The target is a helix-turn-helix protein from Gammaproteobacteria.

Target sequence: MDNAECLSSIVGKELKKLRKEAGYNLGQFAKLINKSEQQLFRYERCVNKIDIDTLINSLIILDTDIALFFTRITKIYNKEEDSLCRTPVINI

Starting nanobody, numbered sequentially rather than by an antibody scheme: EVQLVESGGGLVQPGRSLTLSCAASGFTISGLPVGWYRQAPGKQRELVAAINGRNIVYADSVKGRFTISRDNAKNSIYLQMNSLRPEDTALYYCAAFTREPLRSYWGQGTQVTVSS

A model of the two together, with the target as the first chain:
Amino acid sequence: MDNAECLSSIVGKELKKLRKEAGYNLGQFAKLINKSEQQLFRYERCVNKIDIDTLINSLIILDTDIALFFTRITKIYNKEEDSLCRTPVINI
Amino acid sequence: EVQLVESGGGLVQPGRSLTLSCAASGFTISGLPVGWYRQAPGKQRELVAAINGRNIVYADSVKGRFTISRDNAKNSIYLQMNSLRPEDTALYYCAAFTREPLRSYWGQGTQVTVSS
Repeated sequence: MDNAECLSSIVGKELKKLRKEAGYNLGQFAKLINKSEQQLFRYERCVNKIDIDTLINSLIILDTDIALFFTRITKIYNKEEDSLCRTPVINI
Repeated sequence: EVQLVESGGGLVQPGRSLTLSCAASGFTISGLPVGWYRQAPGKQRELVAAINGRNIVYADSVKGRFTISRDNAKNSIYLQMNSLRPEDTALYYCAAFTREPLRSYWGQGTQVTVSS
């Protein structure tokens, strides 16, 4: 998994978590963001990469602080630094 | 100043109807995602009904009994609540989700109490 796919996977997983915590089922939330249930399912599993406009609209509807969301994405990504998700840029 | 003001709540007997209204000021609701949410004491706020574009969503517990609508000319959102049950007792909030700025706006809520 390259870095772009790893980030999109983290974003999709966090979006699913926030959706479920807000009490929306897949069909309800998909309709609310003007997407099909299949499209949302694929975003959450990173089968399809979610576009920034759809992501931002989703976060607003989820009453989520957008800056805090990306801070959390960054923290998760950096915690996976010892994994296959990132190639470290080091001067060794 | 951006405001959402709910009205129309009250005490009603089971099986009766109420209409909630939400007047928006300081912004135009046309084209925005909007919705009604409710919170009973000690519970999390939950979706009741929402509109985004042509898509309308309802919580499973209210489908067939509640109808959300929007009147862009009056800059208002409505919730028609029919066949009310005691479990519909809650503080009802309207919400709008803006893009300029990117945020959610919530009213202060209107109480609906359904009891004999």

Every structure and binding outcome described here is computed, and none is measured.

N55→L in the binder is predicted to leave binding about as it is. In CDR2, N55 rests against target K31 and hydrogen-bonds to its backbone and to target N34. Leucine keeps only the packing, and contacts elsewhere rearrange, so those bonds appear dispensable or easily compensated. The starting design remains the template, the best design so far, on which each step builds.

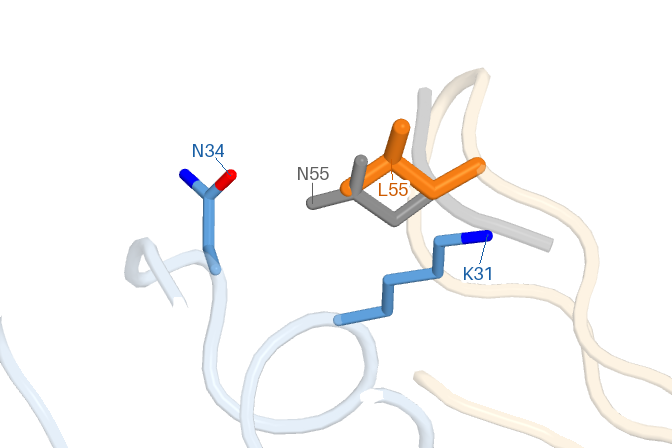
N55→L beside target K31 and N34, with the old side chain gray, the new one orange and target residues blue. The close-ups each come from a single predicted structure, whose polar contacts are dashed; the text counts only contacts that most of the models share.

For R99→L, the predicted change in binding is essentially none. The CDR3 arginine hydrogen-bonds to target N57, whereas leucine lies against the same residue. A polar contact seems to be exchanged for a nonpolar one of similar worth, and the template keeps arginine.

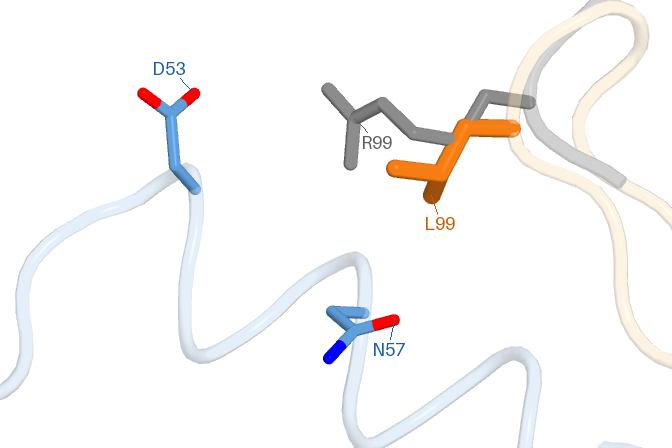
R99→L with target D53 and N57.

Here is what F97→L does to this binder: it lowers predicted affinity sharply. F97, in CDR3, sits against target I60 and I61, a hydrophobic patch on a helix. With leucine, the binder has no reliably modelled placement. Hydrophobicity alone appears insufficient, perhaps because leucine lacks the reach and broad face of the ring.

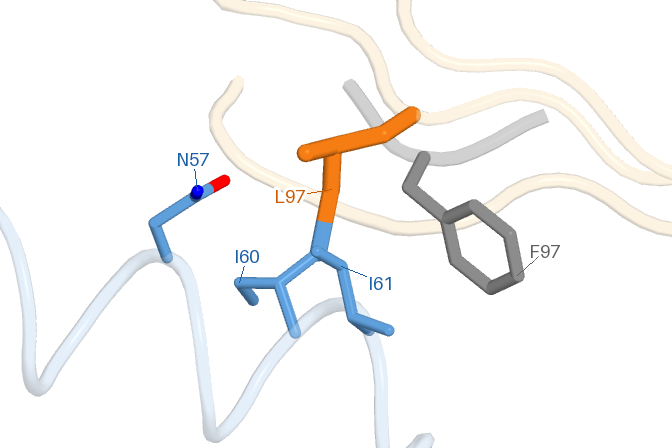
F97→L with target N57, I60 and I61.

V57→I leaves modelled binding much as it is and is not adopted. Both side chains at this CDR2 position touch target Q28, K31 and L32. Binder A50 and Y58 lose their contacts with target L32 and Q28 respectively, while binder Q44 gains a hydrogen bond to the backbone of target E21. The extra carbon seems to fit without net benefit.

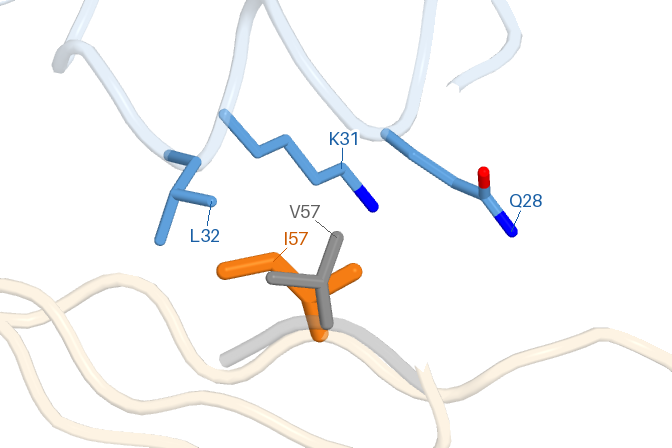
V57→I beside target Q28, K31 and L32.

The computed change in binding for S104→D is a large decrease. The CDR3 serine hydrogen-bonds to target D63, and no dependable complex emerges with aspartate. The replacement probably removes a compact hydrogen-bond donor and sets a larger, negatively charged group against the target's carboxylate.

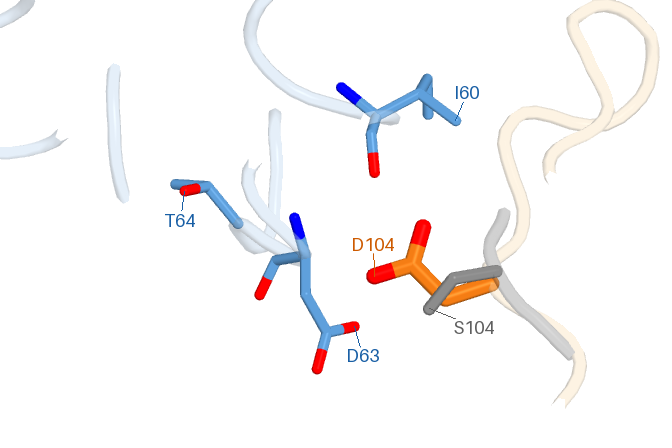
S104→D laid onto the template's pose, with target I60, D63 and T64.

V57→Y lowers this binder's predicted affinity. Valine fits against target Q28, K31 and L32, but the tyrosine variant cannot be placed with confidence. A plausible reading is that the ring is too bulky for a site close against the target helix.

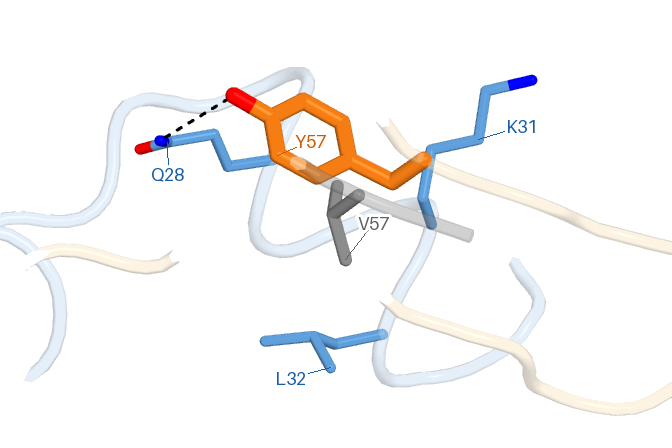
V57→Y with target Q28, K31 and L32.

S104→E in the binder is predicted to weaken binding greatly. Serine's hydroxyl, the partner of target D63, is gone, and the binding geometry becomes uncertain. Glutamate is longer and more flexible than aspartate, but presumably shares its difficulties of added bulk, like charge and no hydrogen to donate.

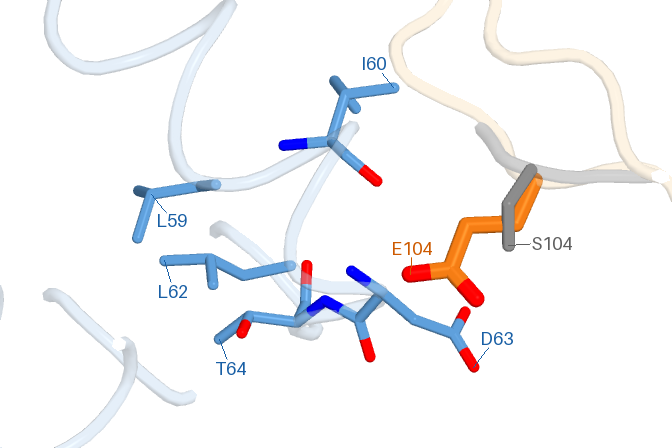
S104→E superimposed on the template's pose, with target L59, I60, L62, D63 and T64.

For Y58→H, the expected change in binding is negligible, and tyrosine stays. This CDR2 residue hydrogen-bonds to target Q28 through its own backbone, while histidine only grazes Q28. Since the original contact belongs to the main chain, the identity of the ring may matter little.

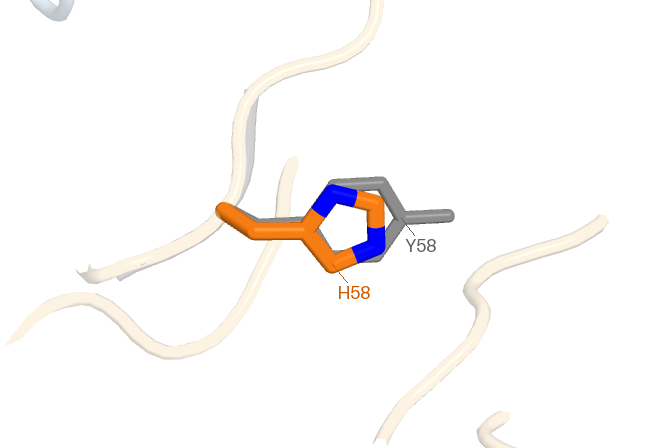
Y58→H, with no target residue near enough to be drawn.

The next step, F97→D, lowers predicted affinity steeply. The ring that covers target I60 and I61 gives way to a short carboxylate, and no convincing bound arrangement is found. Burying a charge against isoleucines would cost its hydration and offer no polar partner in return, which likely compounds the loss of packing.

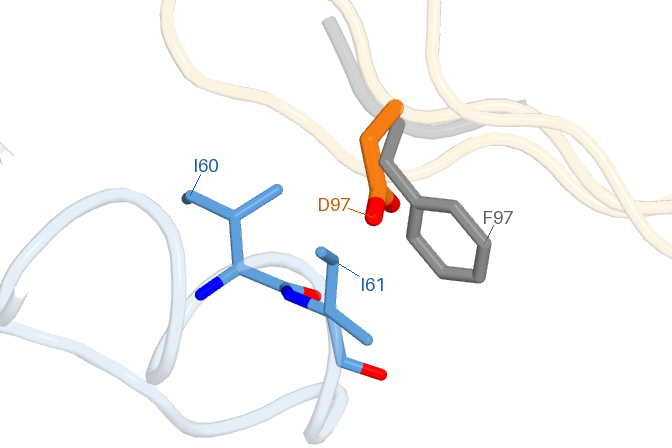
F97→D laid onto the template's pose, beside target I60 and I61.

P33→F weakens modelled binding to the target. The CDR1 proline touches target I61, whereas the phenylalanine variant has no well-defined position on the target. The larger ring may crowd the interface, or the loop may depend on proline's restricted backbone. This step does not separate the two possibilities.

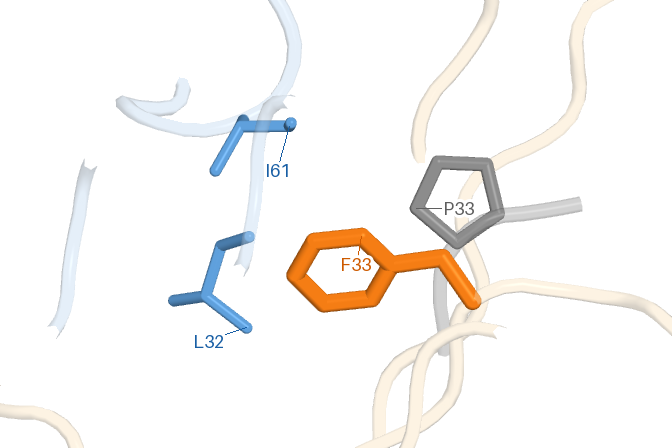
P33→F with target L32 and I61.

The predicted change in binding for R99→F is an increase. In place of arginine's hydrogen bond to target N57, phenylalanine lies across N57, I60 and I61, joining binder F97 on the hydrophobic patch. Leucine here reaches only N57 and brings no gain, so the advantage probably comes from extending over the isoleucines. F99 enters the template.

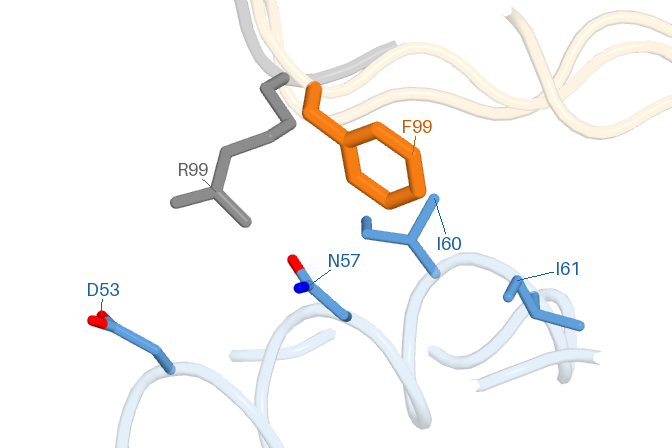
R99→F with target D53, N57, I60 and I61.

Here is what N55→D does to the new template: it raises predicted affinity. Aspartate stays against target K31 but gives up the hydrogen bonds to the K31 backbone and target N34, which binder N52 now supplies. Binder L102 loses a contact with target I66. Given that leucine at position 55 is neutral, attraction between the carboxylate and the lysine is a likely contributor, along with the reorganized bonds. D55 is carried forward with F99.

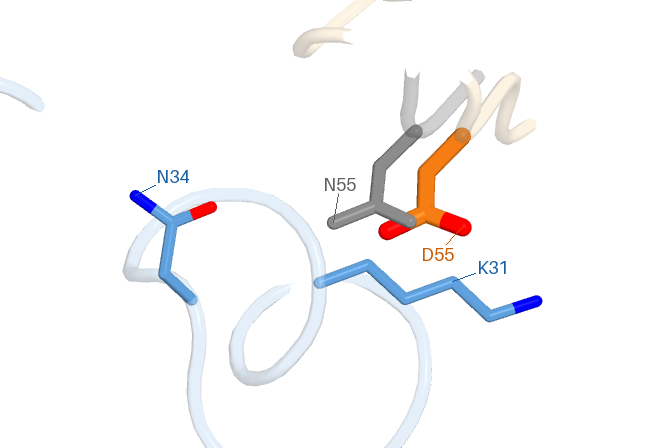
N55→D beside target K31 and N34.

P101→E in the binder is predicted to strengthen binding. Neither residue at this CDR3 position makes a lasting contact with the target, and binder P33 and L102 lose touch with target I61 and I56 respectively. The contacts do not explain the gain, though altered loop flexibility or longer-range electrostatics might. E101 joins D55 and F99 in the template.

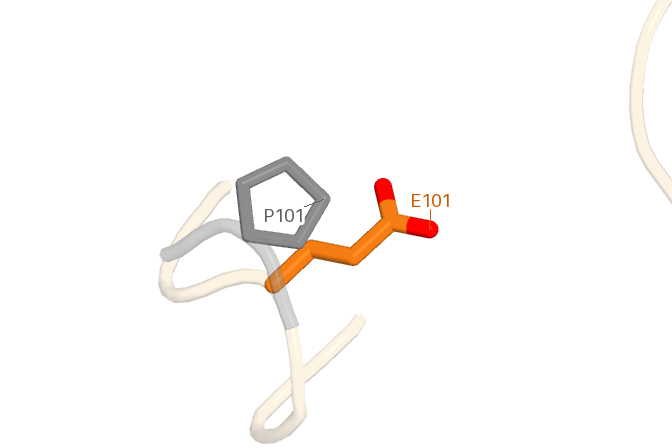
P101→E, with no target residue close enough to appear.

For V57→N, the computed change in binding is a large decrease. In this template, valine rests on target Q28 and K31, and its replacement leaves no trustworthy model of the complex. Asparagine is similar in size, so polarity is the likelier problem. Although both target residues have polar tips, their hydrocarbon stems can favor a nonpolar neighbor.

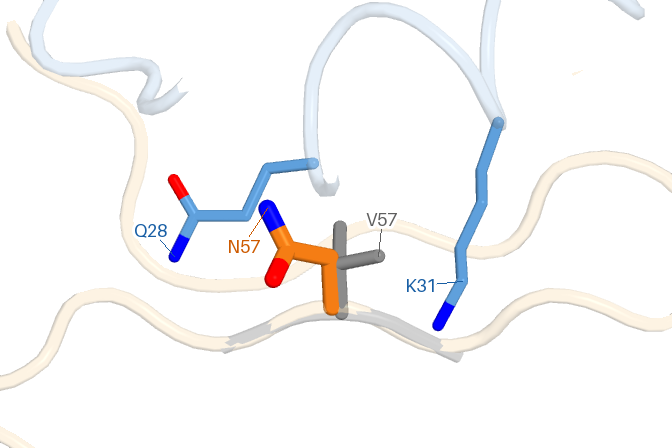
Binder V57→N overlaid on the template's pose, with target Q28 and K31.

V57→I, now made on the updated template, keeps predicted affinity about unchanged. Isoleucine adds target L32 to the contacts with Q28 and K31. However, binder A50 parts from L32, and binder L47 loses its main-chain hydrogen bond with target A22. Gains and losses appear to cancel, and valine is retained.

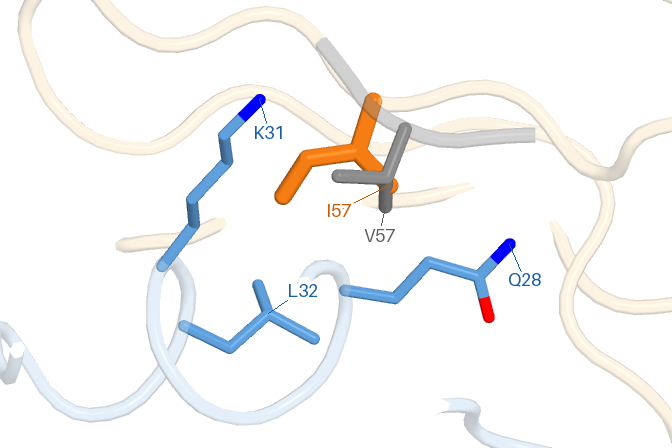
V57→I on the updated template, with target Q28, K31 and L32.

S104→K greatly weakens predicted binding. Lysine lies against target D63 and hydrogen-bonds to the backbone of target I61, but serine's bond to D63 disappears, as does the salt bridge between D63 and binder framework residue R45. The contacts of binder L47 with target A22 and binder A50 with target L32 also go. With both charges faring poorly, the site seems to need a small, neutral donor, and even a complementary charge can disrupt an existing pairing.

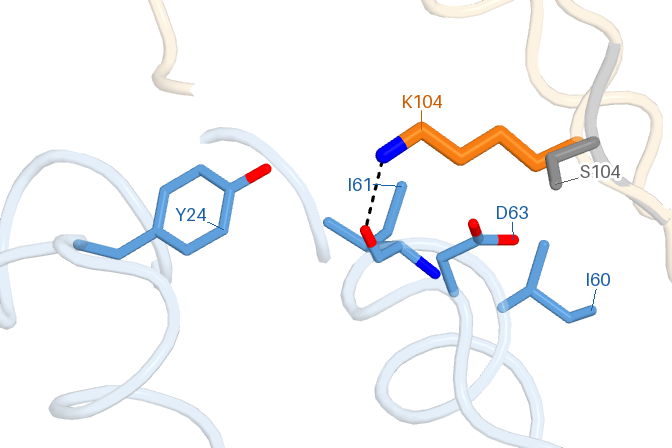
S104→K with target Y24, I60, I61 and D63.

The modelled change in binding for A50→V is a steep decrease. Either side chain at this CDR2 position touches target L32, but with valine, binder N52 no longer packs against L32 and binder L47 loses its backbone bond to target A22. The two added methyl groups may act as a wedge between closely fitted surfaces.

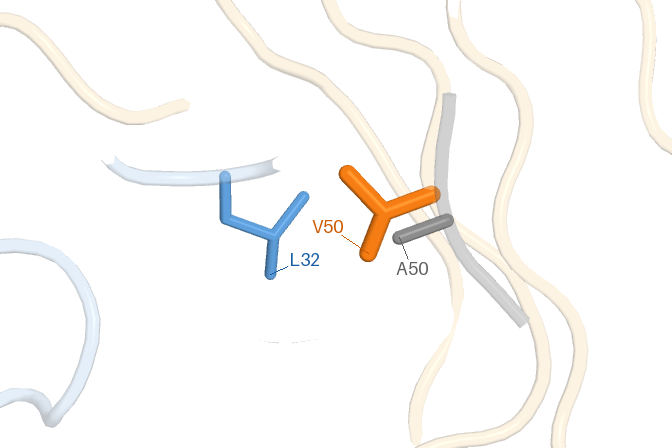
A50→V beside target L32.

L102→M keeps this binder's expected affinity roughly where it is. The CDR3 leucine touches target I60, and methionine reaches target I56 as well. The cost of ordering a more flexible side chain may offset the wider contact, and the template keeps leucine.

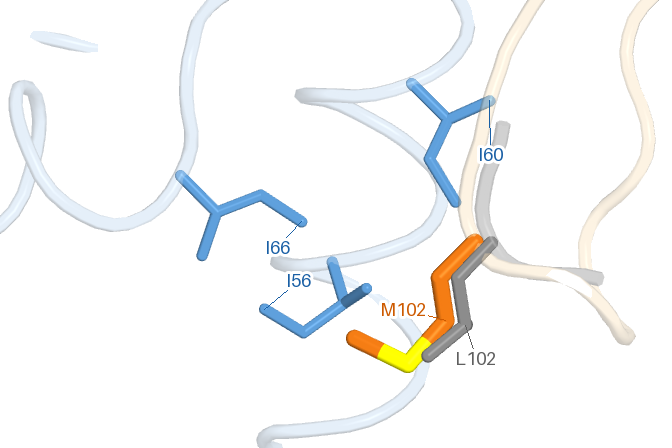
L102→M with target I56, I60 and I66.

F97→Y in the binder is predicted to weaken binding severely. The ring still meets target I60 and I61, but the backbone bond between binder L47 and target A22 is lost. The added hydroxyl may be hard to bury or may shift the binder's seating. Together with the leucine and aspartate results, this suggests a site closely matched to an unsubstituted aromatic ring.

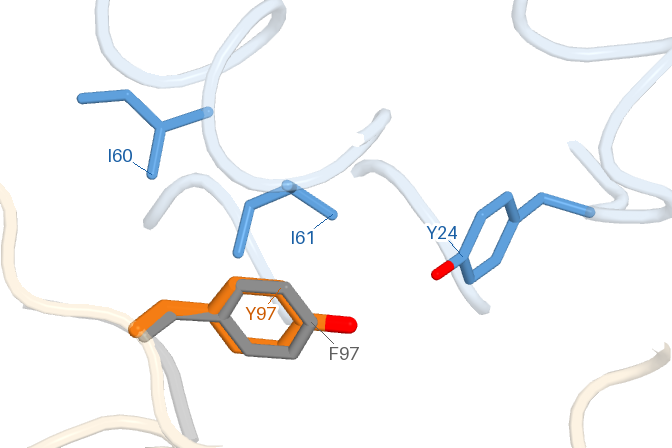
F97→Y with target Y24, I60 and I61.

The best design overall is N55→D + R99→F + P101→E, whose predicted binding is far better than that of the starting nanobody and whose interface is modelled with confidence.

Final sequence: EVQLVESGGGLVQPGRSLTLSCAASGFTISGLPVGWYRQAPGKQRELVAAINGRDIVYADSVKGRFTISRDNAKNSIYLQMNSLRPEDTALYYCAAFTFEELRSYWGQGTQVTVSS

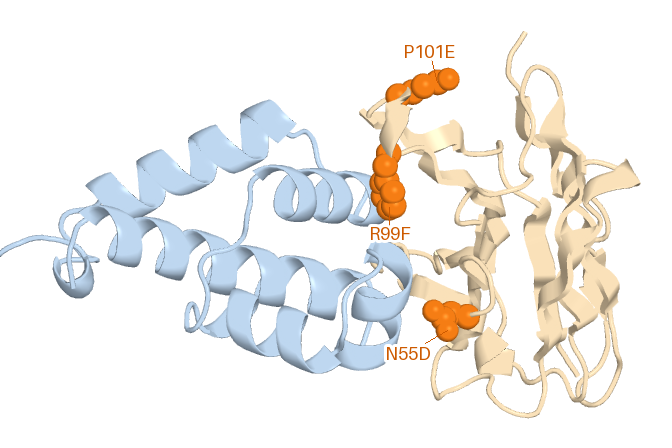
The whole final complex, with the target pale blue, the binder pale orange and the side chains from N55→D + R99→F + P101→E as orange spheres.

The predictions favor a binder that covers target I60 and I61 with phenylalanines at CDR3 positions 97 and 99, supported by leucine or methionine at 102. Position 97 accepts none of the alternatives tried. At target D63, they favor a small serine donor at binder position 104, alongside the salt bridge from framework R45 and packing from W106. Glutamate is preferred to proline at binder position 101, although it has no persistent partner.

Along the target's Q28 to N34 stretch, the favored CDR2 has alanine at 50, a hydrogen-bonding asparagine at 52, aspartate at 55 beside target K31, and valine or isoleucine at 57. Binder framework residues Y37 and L47 complete the modelled interface around target Y24, though no step varies them. The backbone bond from L47 to target A22 is missing in several poor variants but also in a neutral one, so its loss alone is unlikely to decide an outcome.

The predictions disfavor added bulk at binder positions 33 and 50, an aromatic or polar side chain at 57, a smaller or more polar one at 97, and a charge of either sign at 104.